# Mutational analysis of a nanobody designed against a HicB family protein

The target was a bacterial protein of the HicB family, with the sequence: MSAIRLTSAIIRQGEWFVARCLEVEVTSQGKTLEDALNNLQEALELYFEDHDAPTGTTPIIAPVEVNVQ

The starting binder was a nanobody (VHH), with the sequence: QVQLQESGGGLVQAGGSLRLSCAASGTSSPFAKSGWYRQAPGKEREFVATIFFLDTTNYADSVKGRFTISRDNAKNTVYLQMNSLKPEDTAVYYCAVREFGSRGPRYWGQGTQVTVSS

Predicted structure:
Amino acid sequence: MSAIRLTSAIIRQGEWFVARCLEVEVTSQGKTLEDALNNLQEALELYFEDHDAPTGTTPIIAPVEVNVQ
Amino acid sequence: QVQLQESGGGLVQAGGSLRLSCAASGTSSPFAKSGWYRQAPGKEREFVATIFFLDTTNYADSVKGRFTISRDNAKNTVYLQMNSLKPEDTAVYYCAVREFGSRGPRYWGQGTQVTVSS
């Protein structure tokens, strides 16, 4: 068994936390941040039953400031 | 405990369409992952398509743009719409599901034959 590190982005939507993986198209949700991440981990493990691990570079997360009117 | 019943297979001419169904019984809970796999004679079983609880879908490259997986939660049924069928799509198609929780057990259907004639 080997572990790989993947990146998630999480947004609060109402009473839910929605967690999205950046490297592959997998999304999950939970009532707490911890639940959303645990559910994402399970979904990713199920995804990799059918797919190879990604071979790309690690995503970079950066803020961008924009002006809105 | 979970039982899967596939239907919709058969013989079709190349370029034609088929819709496979996979009805689940023996559970009241939704599945974490549902999917379709296929096995042609003399080949290993291969991934075709999956749909996750939040409706995220994934496809094998060989079927993208031609096959669509979908789900009807009220009927506890997963579908595979297969369009523009080719002879190389000929295989036994299997439905499989995963329950939630610590990589829940995987359940398989009996399979349904799809034969595409040229």
């Amino acid at each position: 068994m080997s572990a790989i590190r993947l990146t998630s982005a999480i947004i609060r939507q109402g009473e839910w936390f929605v967690a999205r993986c950046l490297e592959v198209e997998v999304t999950s949700q939970g009532k707490t941040l911890e639940d959303a991440l645990n559910n994402l981990q399970e979904a990713l493990e199920l995804y990799f039953e059918d797919h190879d691990a990604p071979t790309g570079t690690t995503p970079i997360i950066a803020p961008v400031e924009v002006n809105v009117q | 405990q979970v039982q899967l019943q596939e239907s919709g297979g058969g013989l079709v001419q190349a370029g034609g369409s088929l819709r496979l169904s996979c009805a689940a019984s023996g559970t009241s809970s939704p599945f974490a992952k549902s999917g379709w796999y296929r096995q042609a004679p003399g080949k290993e079983r291969e991934f075709v398509a999956t749909i996750f609880f939040l409706d995220t879908t994934n496809y094998a490259d060989s079927v993208k743009g031609r096959f669509t997986i979908s789900r009807d939660n009220a009927k506890n049924t997963v579908y595979l719409q297969m369009n523009s069928l080719k002879p190389e799509d000929t295989a036994v198609y299997y439905c499989a599901v995963r329950e939630f929780g610590s990589r829940g057990p995987r359940y398989w259907g009996q399979g349904t034959q799809v034969t595409v004639s040229s």

Residues are numbered sequentially along each chain, without an antibody numbering scheme. The site on the target combined a helical face, where A43, L46 and Y47 lay among the acidic E42, E49 and D50, with a strand (T27 to Q29) and the loop residues E25, V26 and H51. The nanobody's CDR2 spanned strand and helix, its framework residues Y37 and F47 met target D50, and its K33, R98, R103 and R106 formed salt bridges with target E49.

Every structure and binding outcome described here came from computation, not experiment. Each mutant was made from and compared with the best design so far, called the template.

## N58V

N58V was predicted to reduce binding. In the template, this CDR2 asparagine rested against target Y47, whereas the mutant could not be placed reliably on the target. Valine branches close to the backbone and has no polar group, either of which may have suited the position poorly.

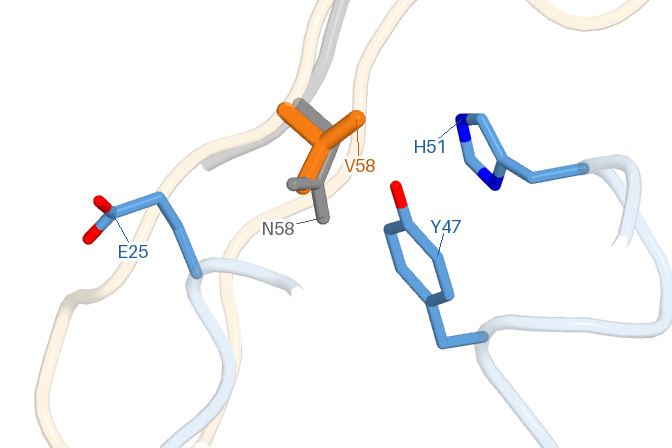
N58V beside target E25, Y47 and H51, with the old side chain in gray, the new one in orange and target residues in blue. The close-ups each come from a single predicted structure, whose polar contacts are dashed; a bond that most other predictions lack is treated as absent in the text.

## N58H

For N58H, the prediction was greatly improved binding. Histidine kept the contact with target Y47, reached target H51 and formed a hydrogen bond to the backbone of target E25. Its flat, polar ring can pack and hydrogen-bond at once, which plausibly tied the helix and loop contacts together. This mutant became the template.

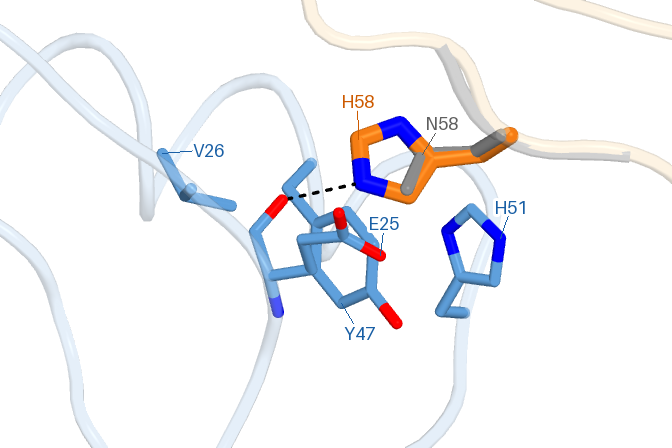
N58H beside target E25, V26, Y47 and H51.

## H58L

The modelled effect of H58L was strongly unfavorable for binding. No dependable complex emerged to compare with the histidine's contacts at target E25, Y47 and H51. Leucine offers similar bulk but no side-chain hydrogen bond, suggesting that filling the space was insufficient.

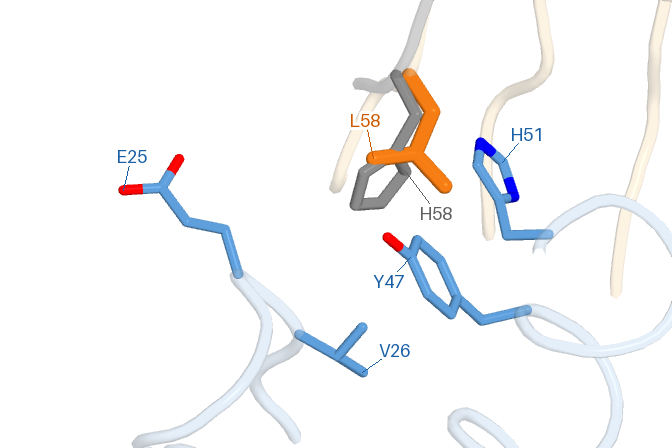
H58L beside target E25, V26, Y47 and H51.

## R98P

For R98P, the computation gave much weaker binding. This CDR3 arginine had lain against target L46 and formed a salt bridge with target E49, while the mutant's placement was uncertain. Proline removes both reach and charge, and may also have distorted the loop.

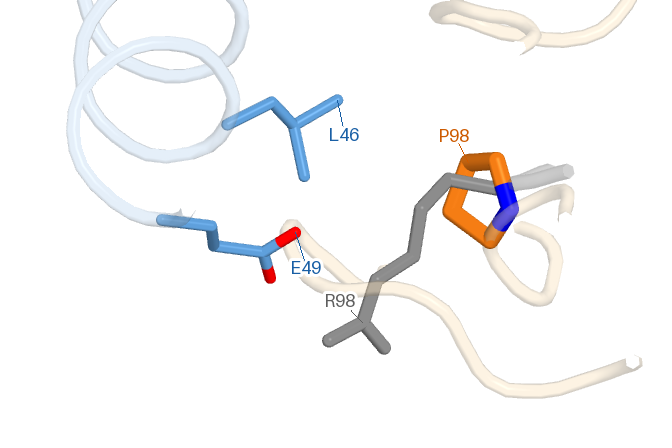
R98P superimposed on the template's pose, with target L46 and E49.

## L54Y

L54Y was predicted to be favorable for binding. At this CDR2 position, tyrosine preserved the packing along target T27, S28 and Q29 and extended to target N39, with which it formed a hydrogen bond. Binder T56 shifted from target E25 to T27, and binder R106 gained a salt bridge with target D50. The broad ring probably covered the strand better, and the mutation was carried forward.

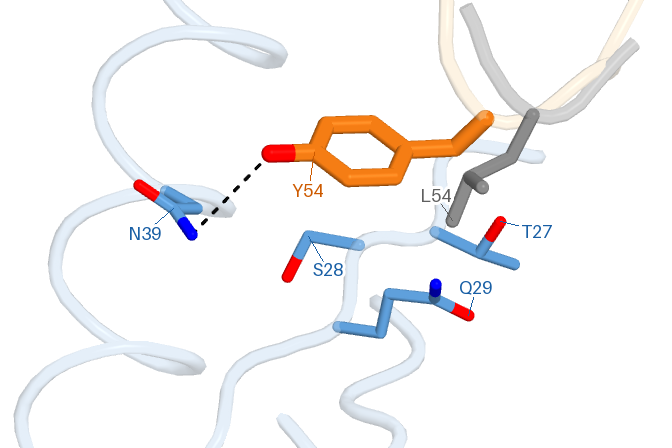
L54Y beside target T27, S28, Q29 and N39.

## T56S

T56S reduced predicted binding. The CDR2 threonine had packed against target T27, whereas serine formed a hydrogen bond to that residue's backbone. The new bond apparently did not compensate for the loss of threonine's methyl group.

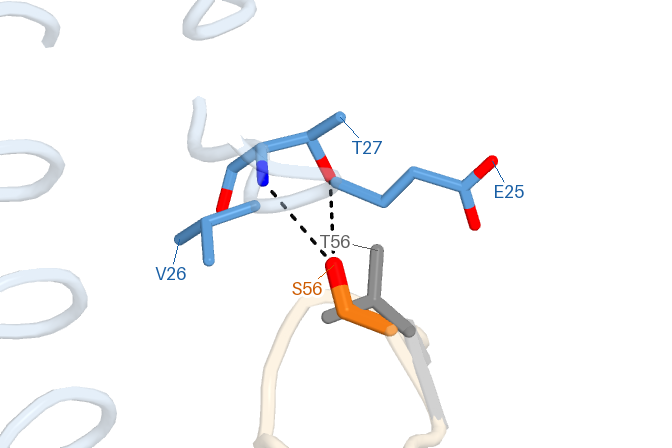
T56S beside target E25, V26 and T27.

## F52L

With F52L, modelled binding was weakened relative to the template. The CDR2 phenylalanine had covered A43, L46 and Y47 on the target helix. Leucine met target V26 instead, and binder T56 gained contacts with target E25 and V26, suggesting that CDR2 had slipped off the hydrophobic patch.

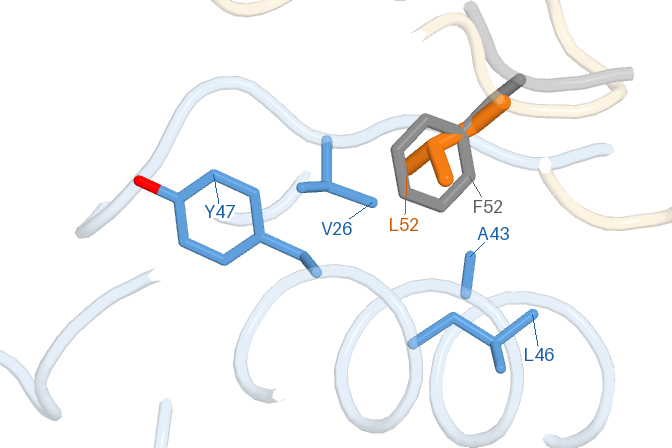
F52L beside target V26, A43, L46 and Y47.

## F52T

The predicted effect of F52T was highly unfavorable, and the mutant had no convincing bound arrangement. A small, polar threonine was probably unable to replace the ring over target A43, L46 and Y47.

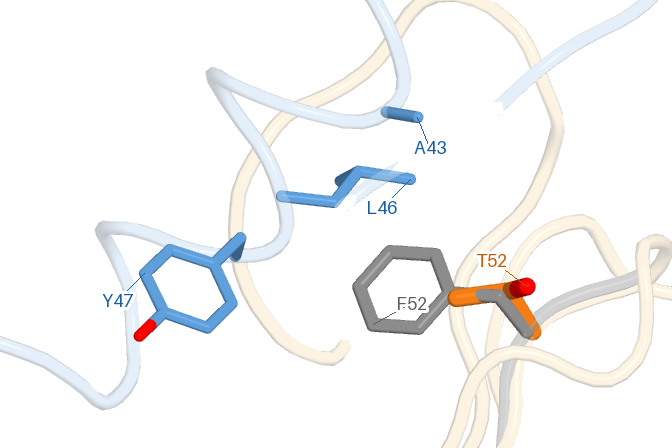
F52T superimposed on the template's pose, with target A43, L46 and Y47.

## T56R

T56R was computed to bind far more weakly. Arginine exchanged the contact with target T27 for packing, a salt bridge and a backbone hydrogen bond at target E25. Binder Y54 gained a hydrogen bond to the backbone of target Q29, while binder R106 lost its salt bridge with target D50. These mixed changes did not readily explain so large a decline.

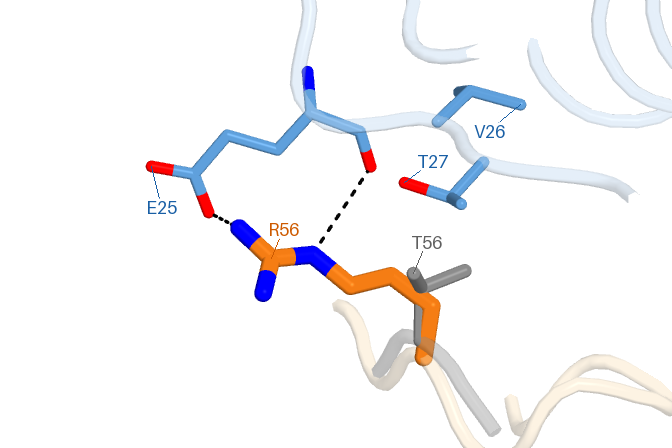
T56R beside target E25, V26 and T27.

## H58R

H58R was very unfavorable for predicted binding. Histidine had linked target E25, Y47 and H51, but the arginine mutant could not be positioned with confidence. Although a positive charge might seem suited to target E25, the long, flexible chain may have fitted poorly where a compact ring had sat.

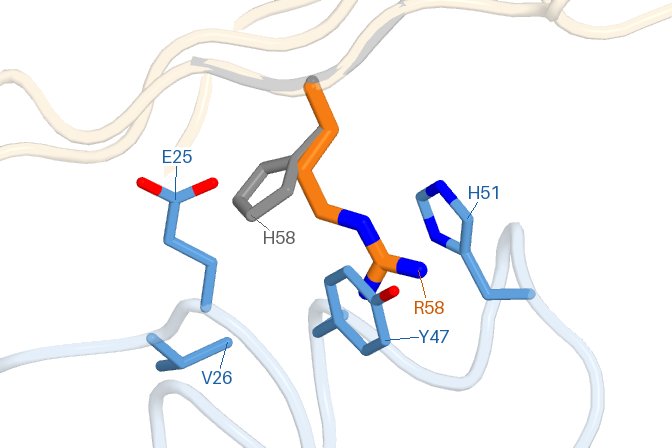
H58R superimposed on the template's pose, with target E25, V26, Y47 and H51.

## G101R

G101R boosted predicted binding. The CDR3 glycine had offered only a hydrogen bond from its backbone to target E42. Arginine kept that bond, added packing and a salt bridge with the same glutamate, and hydrogen-bonded to target N39, while binder R98 gained packing against target E49. A long, basic side chain appeared to complement this acidic stretch of helix, and the mutant became the template.

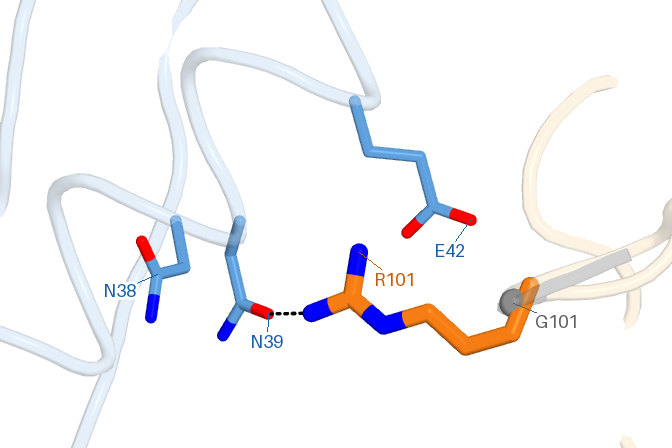
G101R beside target N38, N39 and E42.

## S102N

With S102N, predicted binding was essentially unchanged. The CDR3 serine had only grazed target E42, and asparagine made no lasting contact, although binder R98 lost its packing against target E49. The position appeared peripheral, and the template kept serine.

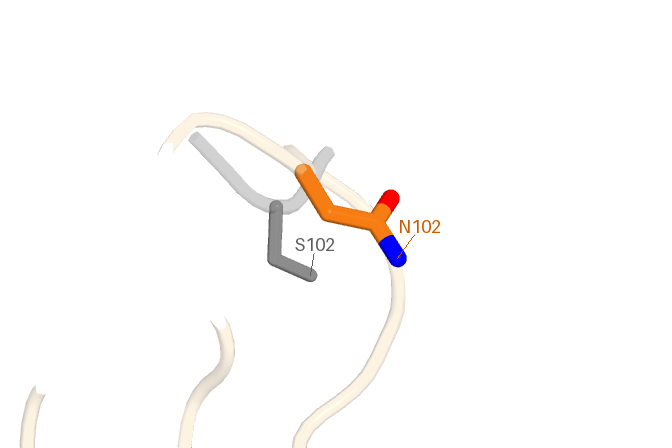
S102N, with no target residue near enough to be drawn.

## T50V

The computed effect of T50V was strongly unfavorable for binding. This CDR2 threonine had brushed target D50, and valine met target H51 just as lightly. Binder R98 and R101 lost their packing against target E49 and E42, respectively. The direct contacts did not explain the result, but because the two side chains are similar in shape, the hydroxyl may have had a supporting role.

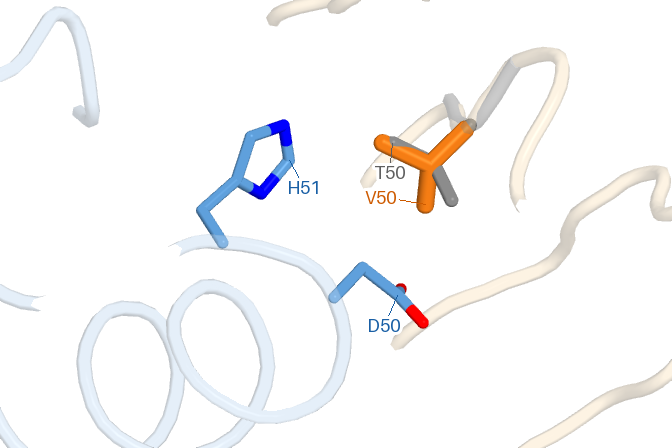
T50V beside target D50 and H51.

## Y54L

For the reversion Y54L, the computation gave weaker binding. Both residues lay along target T27, S28 and Q29, and in this template the tyrosine no longer bonded to target N39. With leucine, however, binder T56, R98 and R101 lost their packing against target T27, E49 and E42, respectively. Tyrosine's advantage may therefore have lain in seating the wider interface.

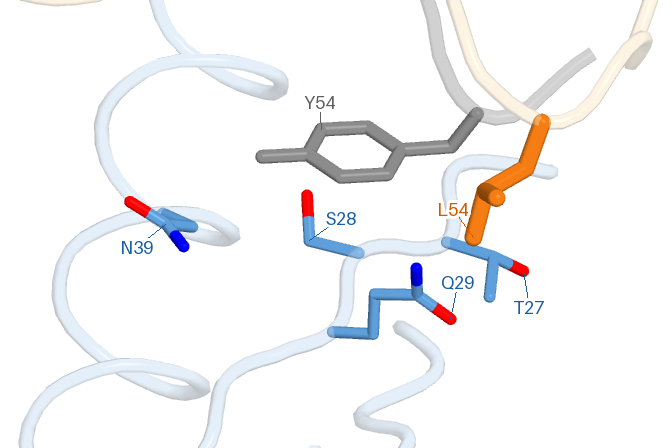
Y54L beside target T27, S28, Q29 and N39.

## S102P

S102P was about neutral for predicted binding. Serine's marginal contact with target E42 disappeared, and proline formed no persistent replacement. Binder R101 traded its hydrogen bond to target N39 and salt bridge with target E42 for a salt bridge with target E45. Binder R103 gained contact with target L46, while binder R106 lost its salt bridge with target D50. These changes may have offset one another, and serine was retained.

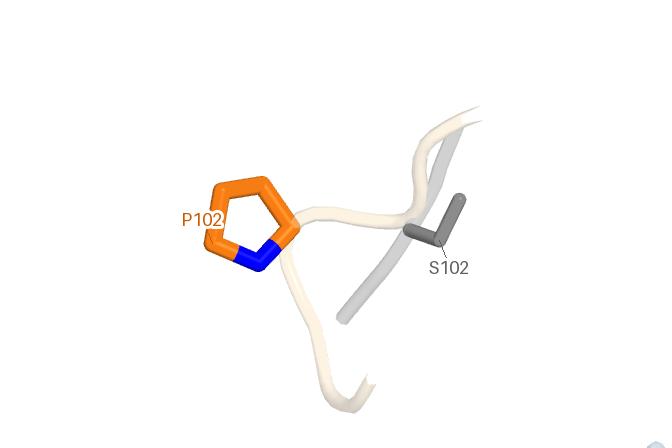
S102P, with no target residue near enough to be drawn.

## F52I

F52I sharply reduced predicted binding. Like phenylalanine, isoleucine touched target A43, L46 and Y47, and binder F53 gained contacts with target E42 and A43. However, binder Y54 and T56 lost their packing against target T27, as did binder R98 against target L46. The branched side chain may have reached the patch only by displacing its neighbors.

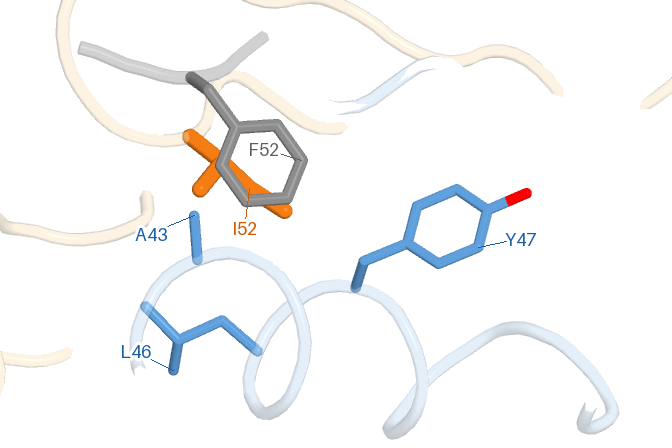
F52I beside target A43, L46 and Y47.

## F52Y

With F52Y, modelled binding was greatly weakened. Tyrosine stayed against target L46 and Y47 and hydrogen-bonded to the latter's backbone, but lost contact with target A43. Binder T56, R98 and R101 also lost packing contacts. Accommodating the hydroxyl probably shifted the ring within a closely fitted site.

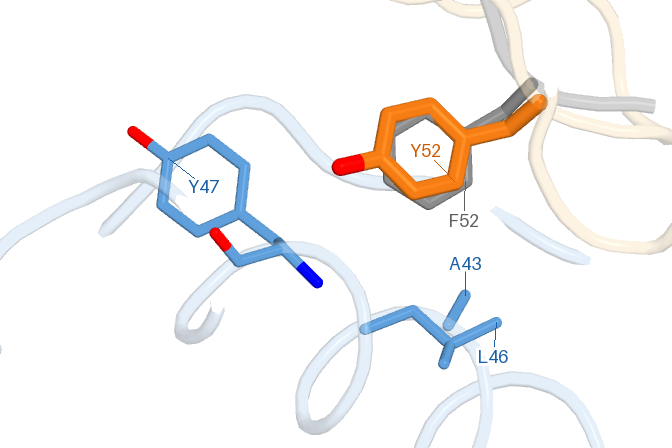
F52Y beside target A43, L46 and Y47.

## R98Y

The predicted effect of R98Y was highly unfavorable. Arginine had packed against target L46 and E49 and paired with the latter's charge, whereas the mutant yielded no reliable complex. Together with the proline result, this suggested a need for a long, positively charged side chain.

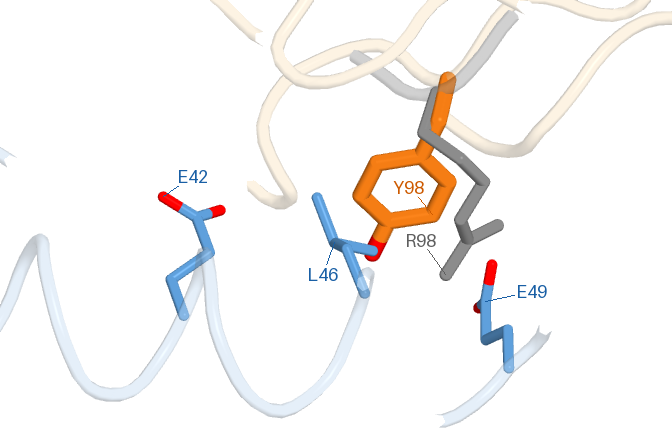
R98Y superimposed on the template's pose, with target E42, L46 and E49.

## The final design and the target's preferences

The best design carried N58H/L54Y/G101R and had the sequence: QVQLQESGGGLVQAGGSLRLSCAASGTSSPFAKSGWYRQAPGKEREFVATIFFYDTTHYADSVKGRFTISRDNAKNTVYLQMNSLKPEDTAVYYCAVREFRSRGPRYWGQGTQVTVSS

It was predicted to bind far better than the starting nanobody, although its interface was modelled with only moderate confidence.

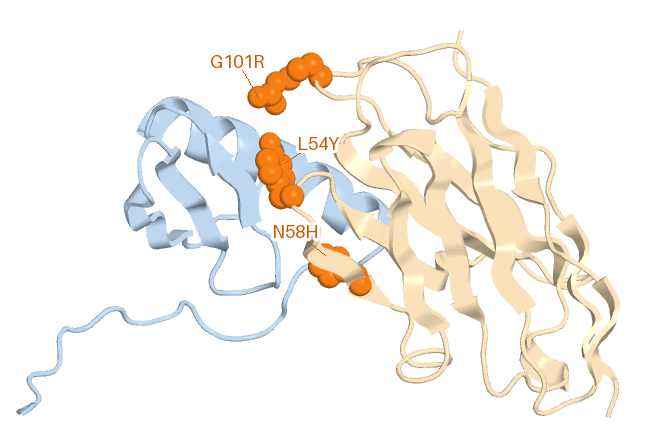
The final complex, with the target in pale blue, the binder in pale orange and the side chains changed by N58H/L54Y/G101R as orange spheres.

The predictions favored a binder with closely fitted rings in CDR2 and basic side chains in CDR3. In CDR2, they preferred phenylalanine at position 52 over target A43, L46 and Y47, histidine at 58 between target E25, Y47 and H51, and tyrosine at 54 with threonine at 56 along the strand. In CDR3, they preferred arginines at 98 and 101, facing target E49 and E42. Binder K33, Y37, F47 and R106 also engaged the region around target E49 to H51, but were not varied.

Binder position 102 tolerated both replacements tried. The changes to avoid, according to the predictions, were aliphatic or hydroxyl-bearing residues at 52, aliphatic residues or arginine at 58, serine or arginine at 56, valine at 50 and loss of the arginine at 98. An added hydrogen bond or salt bridge tended to help predicted binding only when the packing against both helix and strand was preserved.